Designing a nanobody against UPF0122 protein GX090_05970

The target is UPF0122 protein GX090_05970 from a Bacillota bacterium.

Target sequence: MDNRTRLILLYDFYGPLLTDRQRELFELHHQYDLSLGEIAENFQISRQAVHDLLRRTVSQLHHYEEKLQLMVKHFQRQALLQQLEQALAGGNVDAARALAGQLKNS

Starting nanobody, numbered sequentially along the chain: QVQLQESGGGLVQPGGSLRLSCAASGSISDESFQGWYRQVPGKERELVATISGDDTELFADSARGRFTISRGNAKNTVYLQMNNLKPEDTAVYYCWSNVGKSSYKKTWGQGTQVTVSS

Predicted starting complex, target first:
Amino acid sequence: MDNRTRLILLYDFYGPLLTDRQRELFELHHQYDLSLGEIAENFQISRQAVHDLLRRTVSQLHHYEEKLQLMVKHFQRQALLQQLEQALAGGNVDAARALAGQLKNS
Amino acid sequence: QVQLQESGGGLVQPGGSLRLSCAASGSISDESFQGWYRQVPGKERELVATISGDDTELFADSARGRFTISRGNAKNTVYLQMNNLKPEDTAVYYCWSNVGKSSYKKTWGQGTQVTVSS
């Protein structure tokens, strides 16, 4: 998974915790591909201030994942679901029951 | 639409304690954040504490060690226990949630005033 895709996923999980300004900045740059200069014009601040705000926003997204681990837990659940589907397809009832138990507790 | 209602605000002396409660009128998704923001006039609302759907807690630096967040058994009520209150904790406290899964849409209560003054 590339860095941009990872960053957008972090934003999907933790965007609700960002300020309105941070969300606007992130979307303009990473989703609408505006340059830092174009964003600086929109925000009426210097290009360096945009860079610093963006860096803080990205750092904050990583900080939330460090503390809450919602993205890692999501992928762990997806991996367990795939294993459960394989166990069911193979008729392995004991494995399926164990995996269902792990999903219930995850 | 889920509605949130805060209670428990009031006037308290420095060093005192208050417990805020937030009741939700309906179901909140297991994947939603629930928690508390506060707002001082003229400033943006700031996060105080949040609890994720898996009961993992996050606190602002200003709240860590002094505040605790908890949830009622049915996840319809969220509590903020505030201890060792300081004048800088004076604000309107809002209960909030991003109702629904990966939604950015925040639902806010009406707010409850907390005033810490001698």

All structures here are modeled, so every verdict on binding is a prediction rather than a measurement.

1. What does F33Y/S103N/Y104D do, when the binder's F33 rests on target Y14, L17, L68 and L70, its S103 grazes P16, and its Y104 hydrogen-bonds to D12 and the Y11 backbone? Computed binding goes down. No reliable pose emerges, but extra polarity at a greasy patch and the loss of the Y104 ring are plausible causes.

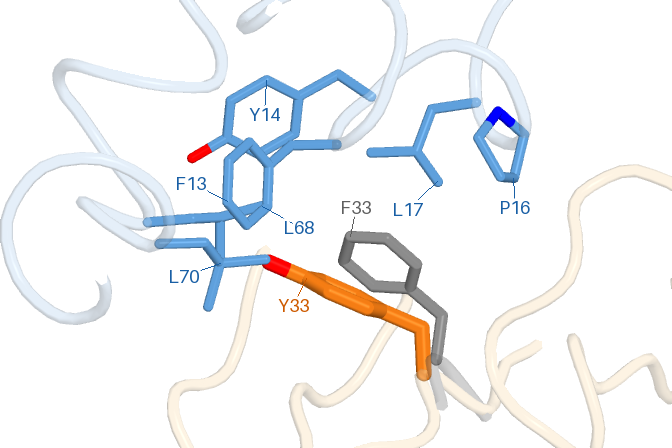
F33Y, old side chain gray and new orange, is overlaid on the earlier pose near target Y14, L17, L68 and L70 in blue. Only one of the repeated predictions is pictured each time, with dashes for its possible hydrogen bonds; only those that persist from model to model count as bonds in the text.

2. How does F33Y/L58Q/W96N fare, given that binder F33 covers that patch, L58 lies against target Y64 and K67, and W96 meets target L17? It is expected to hurt badly. The new contacts are uncertain, though making all three hydrophobic side chains more polar probably weakens packing.

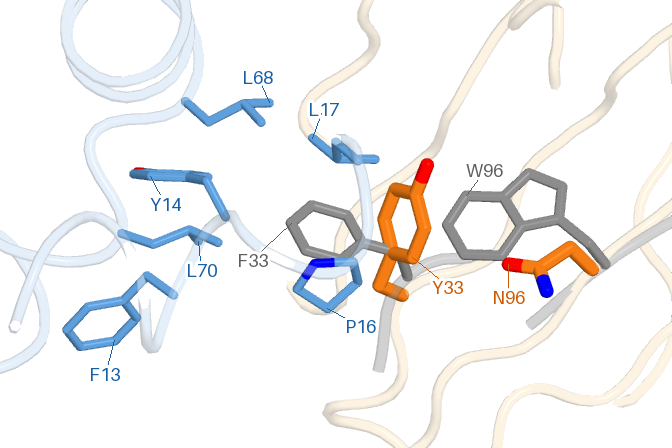
F33Y/W96N is overlaid on the earlier pose beside target P16, L17, L68 and L70.

3. Binder D30 has no stable contact, Y104 lies across target Y11, G15, P16 and R23, and K106 hydrogen-bonds to the target's P16 backbone. What follows from D30G/Y104R/K106G? Computed binding falls, leaving no dependable pose. Glycine removes a positive charge near target R23, but arginine may introduce another.

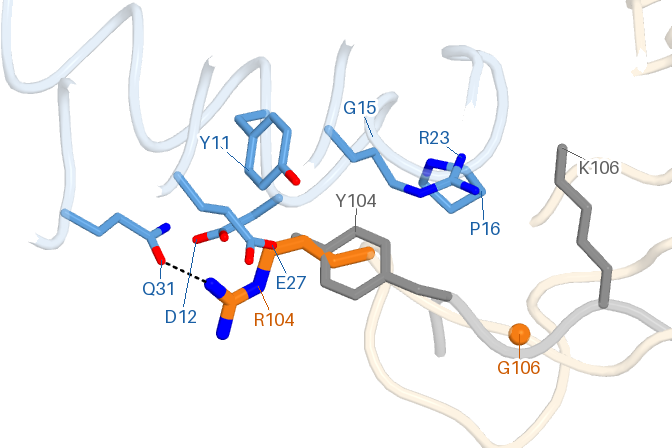
Y104R/K106G is shown with target Y11, D12, P16 and R23.

4. What about F33Y/E57F, where binder F33 sits among the target's leucines and E57 brushes target L68? Computed binding drops steeply, and the binder cannot be placed with confidence. F33Y has now appeared in three losing steps, suggesting that its hydroxyl suits the patch poorly, although it is never tested alone.

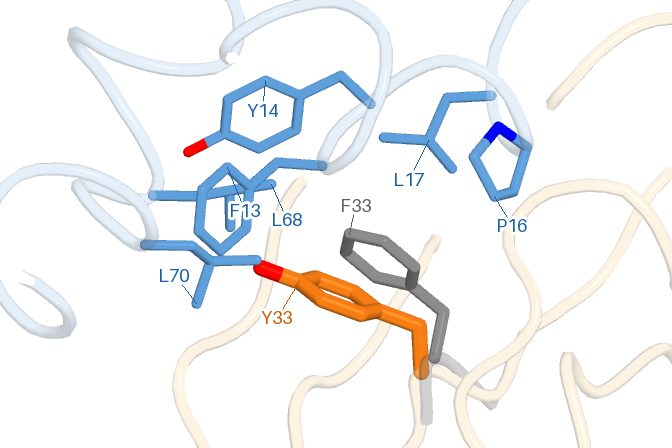
F33Y is superimposed on the earlier pose among target Y14, L17, L68 and L70.

5. Binder E31 lacks a steady partner, D54 forms a salt bridge with target K73, and Y104 leans on target Y11 and P16. Does E31I/D54G/Y104R help or hurt? It is expected to hurt greatly. No trustworthy pose explains why, but glycine cannot keep the salt bridge, and arginine may not reproduce the ring's packing.

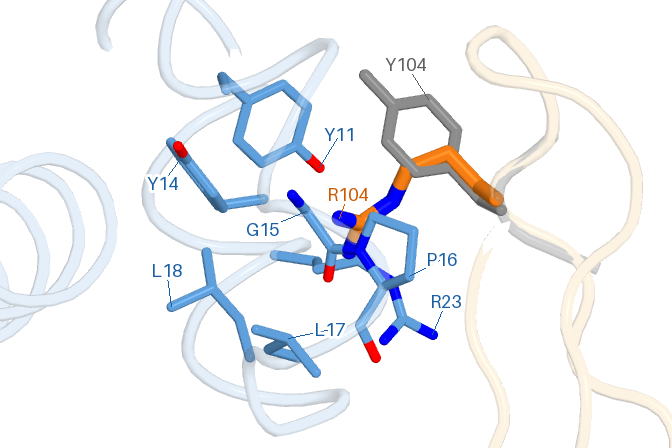
Y104R is placed on the earlier pose near target Y11, P16 and R23.

6. What happens with T50S/L58H/S103N, when binder T50 and S103 skim target L17 and P16 respectively, and L58 presses on target Y64 and K67? Computed binding goes far down. The pose is unresolved; perhaps histidine is a poor substitute for leucine against the tyrosine ring and the lysine's carbon chain.

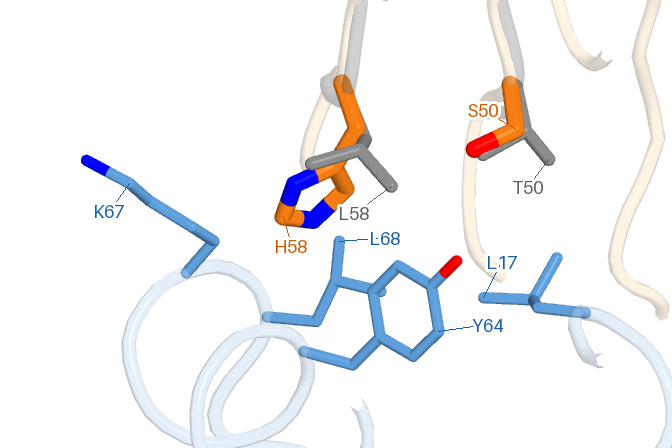
T50S/L58H is overlaid on the earlier pose with target L17, Y64, K67 and L68.

7. Binder T56 touches target L68 and hydrogen-bonds to K73, while L58 meets target Y64 and K67, and S103 just reaches target P16. How does T56N/L58V/S103L compare? Computed binding goes up, making this the running best. In a shifted pose, L103 in CDR3 covers target P16, L17 and L70, V58 adds target L68, and N56 only grazes the surface. Binder Y37 and E44 gain hydrogen bonds to the target's P16 backbone and T19, while binder F33 and N98 lose packing. The new hydrophobic contacts may outweigh the losses.

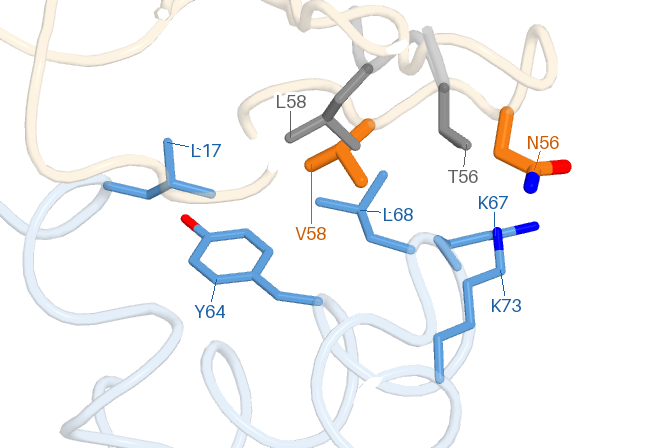
T56N/L58V is shown against target Y64, K67, L68 and K73.

8. Binder W96 rests on target L17, while K101 and Y104 hydrogen-bond to the backbones of target S106 and D12 respectively. What does W96M/K101Y/Y104K bring? A large fall in computed binding follows. With no credible pose, one can only suspect that removing two contacting aromatic side chains unsettles CDR3.

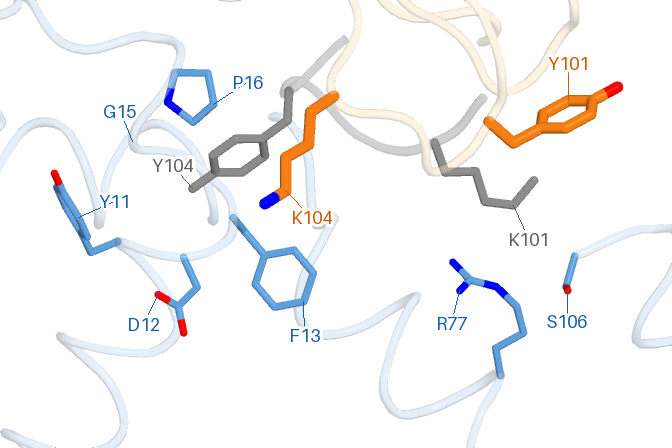
K101Y/Y104K is laid over the earlier pose near target D12, F13, P16 and S106.

9. What is the effect of S32E/Y104R, with binder S32 making no lasting contact and Y104 lying on target D12 and P16? Computed binding is about unchanged, and the running best stays. E32 finds no partner, while R104 keeps the D12 backbone bond and the P16 packing. In this pose, the ring appears dispensable.

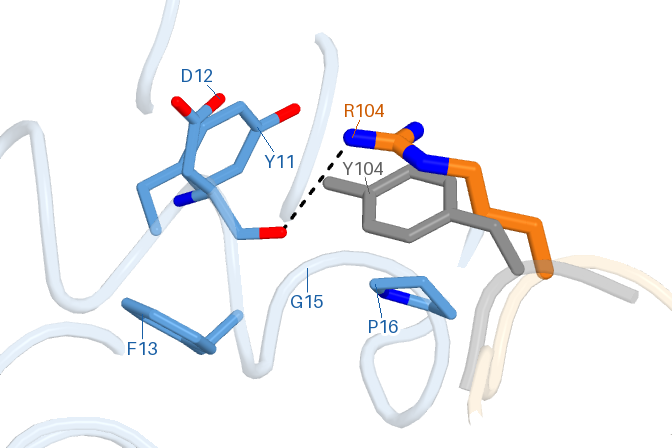
Y104R is shown beside target Y11, D12 and P16.

10. Binder S52 and E57 lightly touch target L68 and K67 respectively, and V99 has no regular contact. Where does S52T/E57S/V99P lead? It is expected to help and becomes the running best. The pose shifts: T52 settles on target L68 and L70, binder F33 gains target F13, Y14 and L17, and binder E44 leaves target T19 and D20. S57 touches only lightly, and P99 has no steady partner. Threonine's extra methyl group may fill space by the leucines, though proline could also stiffen CDR3.

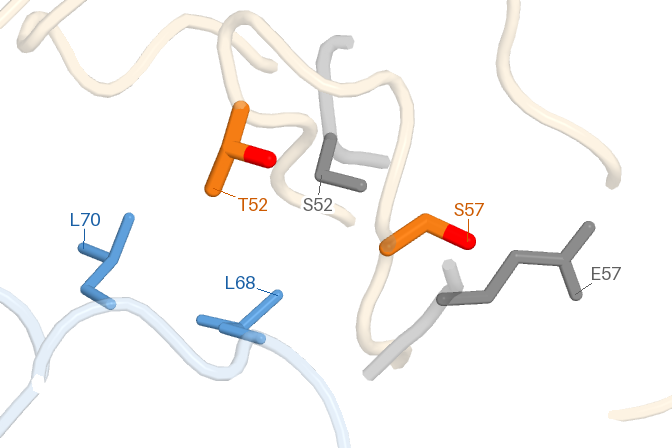
S52T/E57S is shown with target L68 and L70.

11. How does D30G/F33L/D54R fare, when binder D30 is free, F33 spans target F13, Y14, L17, L68 and L70, and D54 pairs with target K73? Computed binding goes down. The nanobody adopts a different pose, with R54 forming salt bridges to target D20 and E24, and neither G30 nor L33 holding a contact. The charge reversal probably draws CDR2 away from K73 toward those acids.

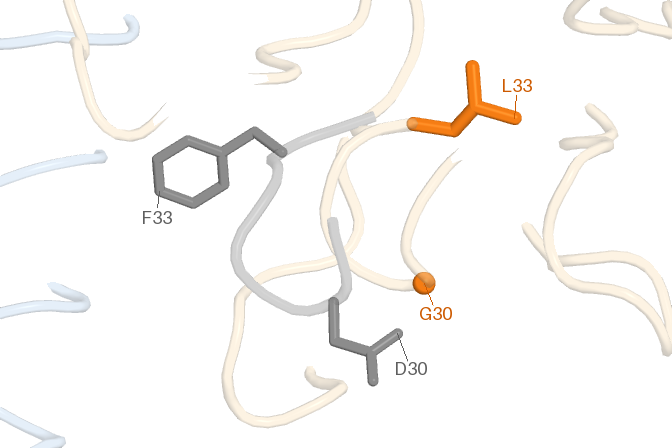
D30G/F33L is shown with the old binder laid onto the new pose and no target residue near enough to draw.

12. And F33L/G53S, with binder F33 on that same patch and G53 lacking a stable contact? Computed binding rises, and both replacements join the running best. L33 retains target L17 and L70, S53 hydrogen-bonds to target K73, and binder E31 gains a hydrogen bond to target H74. Leucine seems adequate here when binder D54 is kept, and the new bonds may offset its smaller footprint.

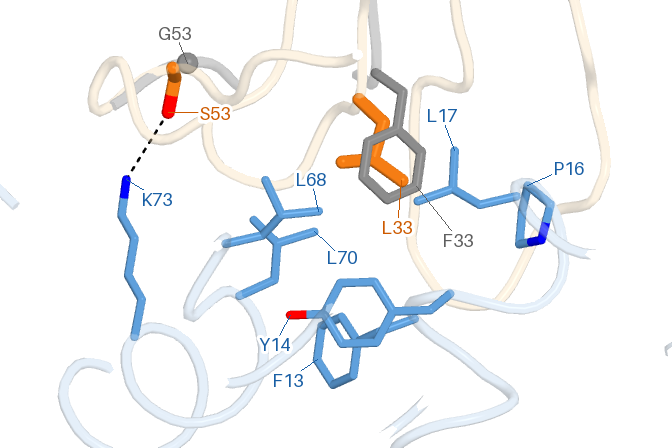
F33L/G53S is shown among target F13, Y14, L17, L68, L70 and K73.

13. Binder T52 sits on target L68 and L70, K101 lies against target F13 and H74, and Y104 now has no steady contact. What comes of T52N/K101N/Y104G? This step is expected to hurt. N52 hydrogen-bonds to the L68 backbone but gives up L70, N101 and G104 hold no contact, and binder N56 loses its own grip on L68. The added bond probably fails to repay these losses.

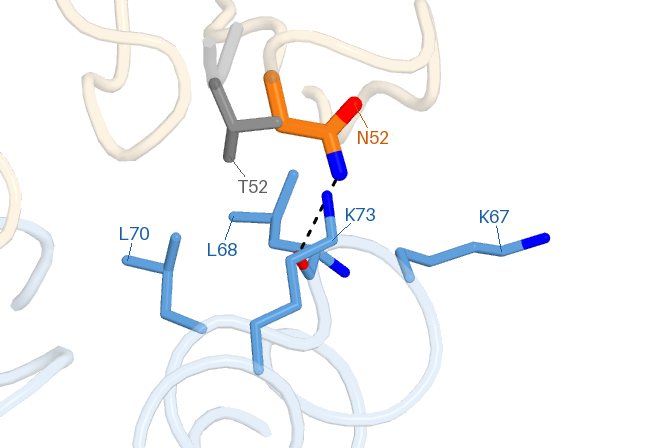
T52N is shown next to target K67, L68, L70 and K73.

14. What does W96Y/N98G/K101T do, where binder W96 covers target P16 and L17, N98 meets P16, and K101 reaches target F13 and H74? Computed binding goes down sharply. The pose moves, Y96 and G98 disengage, and T101 merely brushes target D12. Binder S53 and N56 also lose their hydrogen bonds, suggesting that changes in CDR3 can loosen CDR2.

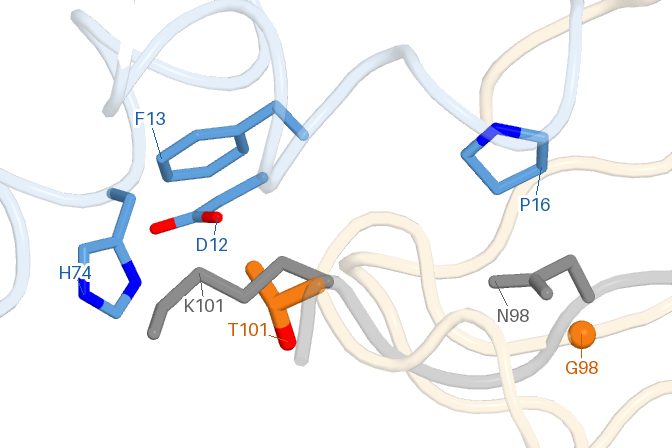
N98G/K101T is shown with target D12, F13, P16 and H74.

15. Binder L33 nestles against target L17 and L70, and S102 skims target D12. How does L33K/S102N turn out? It is expected to hurt severely. No convincing pose results, but the cost of burying a lysine's charge among leucines is a likely reason.

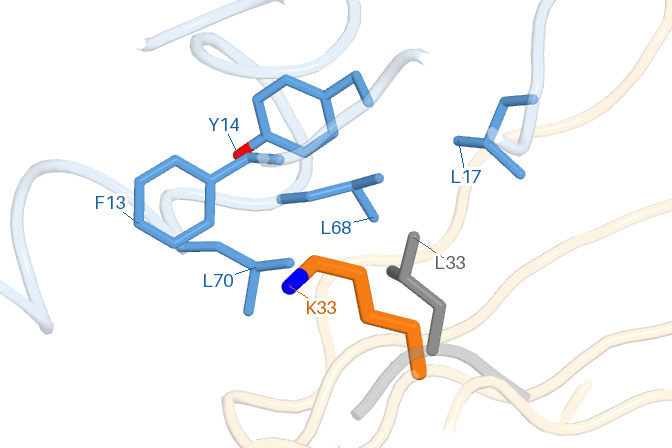
L33K is overlaid on the earlier pose near target L17, L68 and L70.

16. What about D55G/W96Y/G100E, when binder D55 and G100 have no stable contacts and W96 lies on target P16 and L17? Computed binding goes up, giving a new running best. G55 stays free, Y96 and E100 just graze target L17 and F13 respectively, and binder S53 loses its bond to target K73. These contacts do not explain the gain.

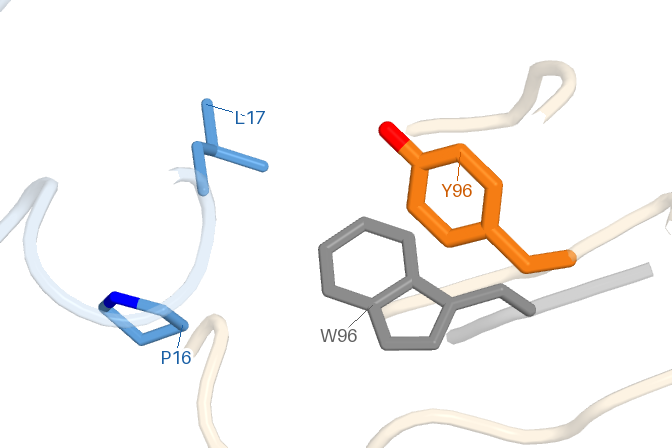
W96Y is shown beside target P16 and L17.

The best design overall carries the replacements from steps 7, 10, 12 and 16. Its predicted binding is far better than that of the start, with moderate confidence in the modeled interface.

Final sequence: QVQLQESGGGLVQPGGSLRLSCAASGSISDESLQGWYRQVPGKERELVATITSDGNSVFADSARGRFTISRGNAKNTVYLQMNNLKPEDTAVYYCYSNPEKSLYKKTWGQGTQVTVSS

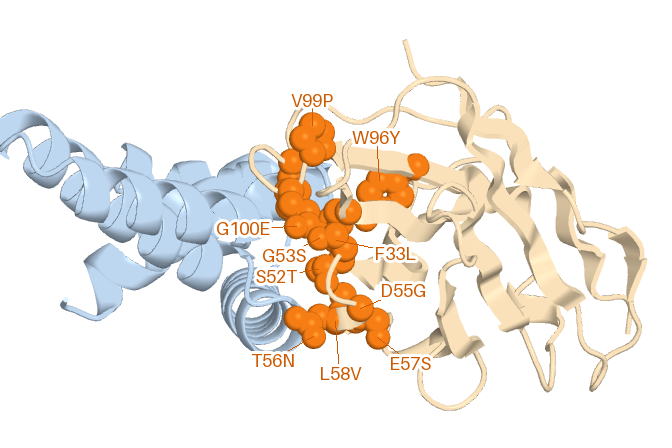
The whole final complex has the target in pale blue, the binder in pale orange and the side chains that differ from the start as orange spheres.

The predictions favor a binder that covers the target's hydrophobic surface with mostly aliphatic side chains: binder L33 on target L17, L103 on P16, T52 on L68 and L70, and V58 on Y64, K67 and L68. Binder N56 adds packing on L68. They also favor keeping two polar anchors, an acid at binder position 54 for target K73 and a hydrogen-bond donor at binder position 106 for the target's P16 backbone. Because replacements always come in groups, these individual roles are inferences.

The predictions disfavor designs with tyrosine or lysine at binder position 33, glutamine or histidine at 58, asparagine at 52 or 103, or a removed or reversed charge at 54. Position 96 depends on context, since tyrosine there appears in both a large computed loss and a gain, and the ring at 104 seems unnecessary once the pose has shifted.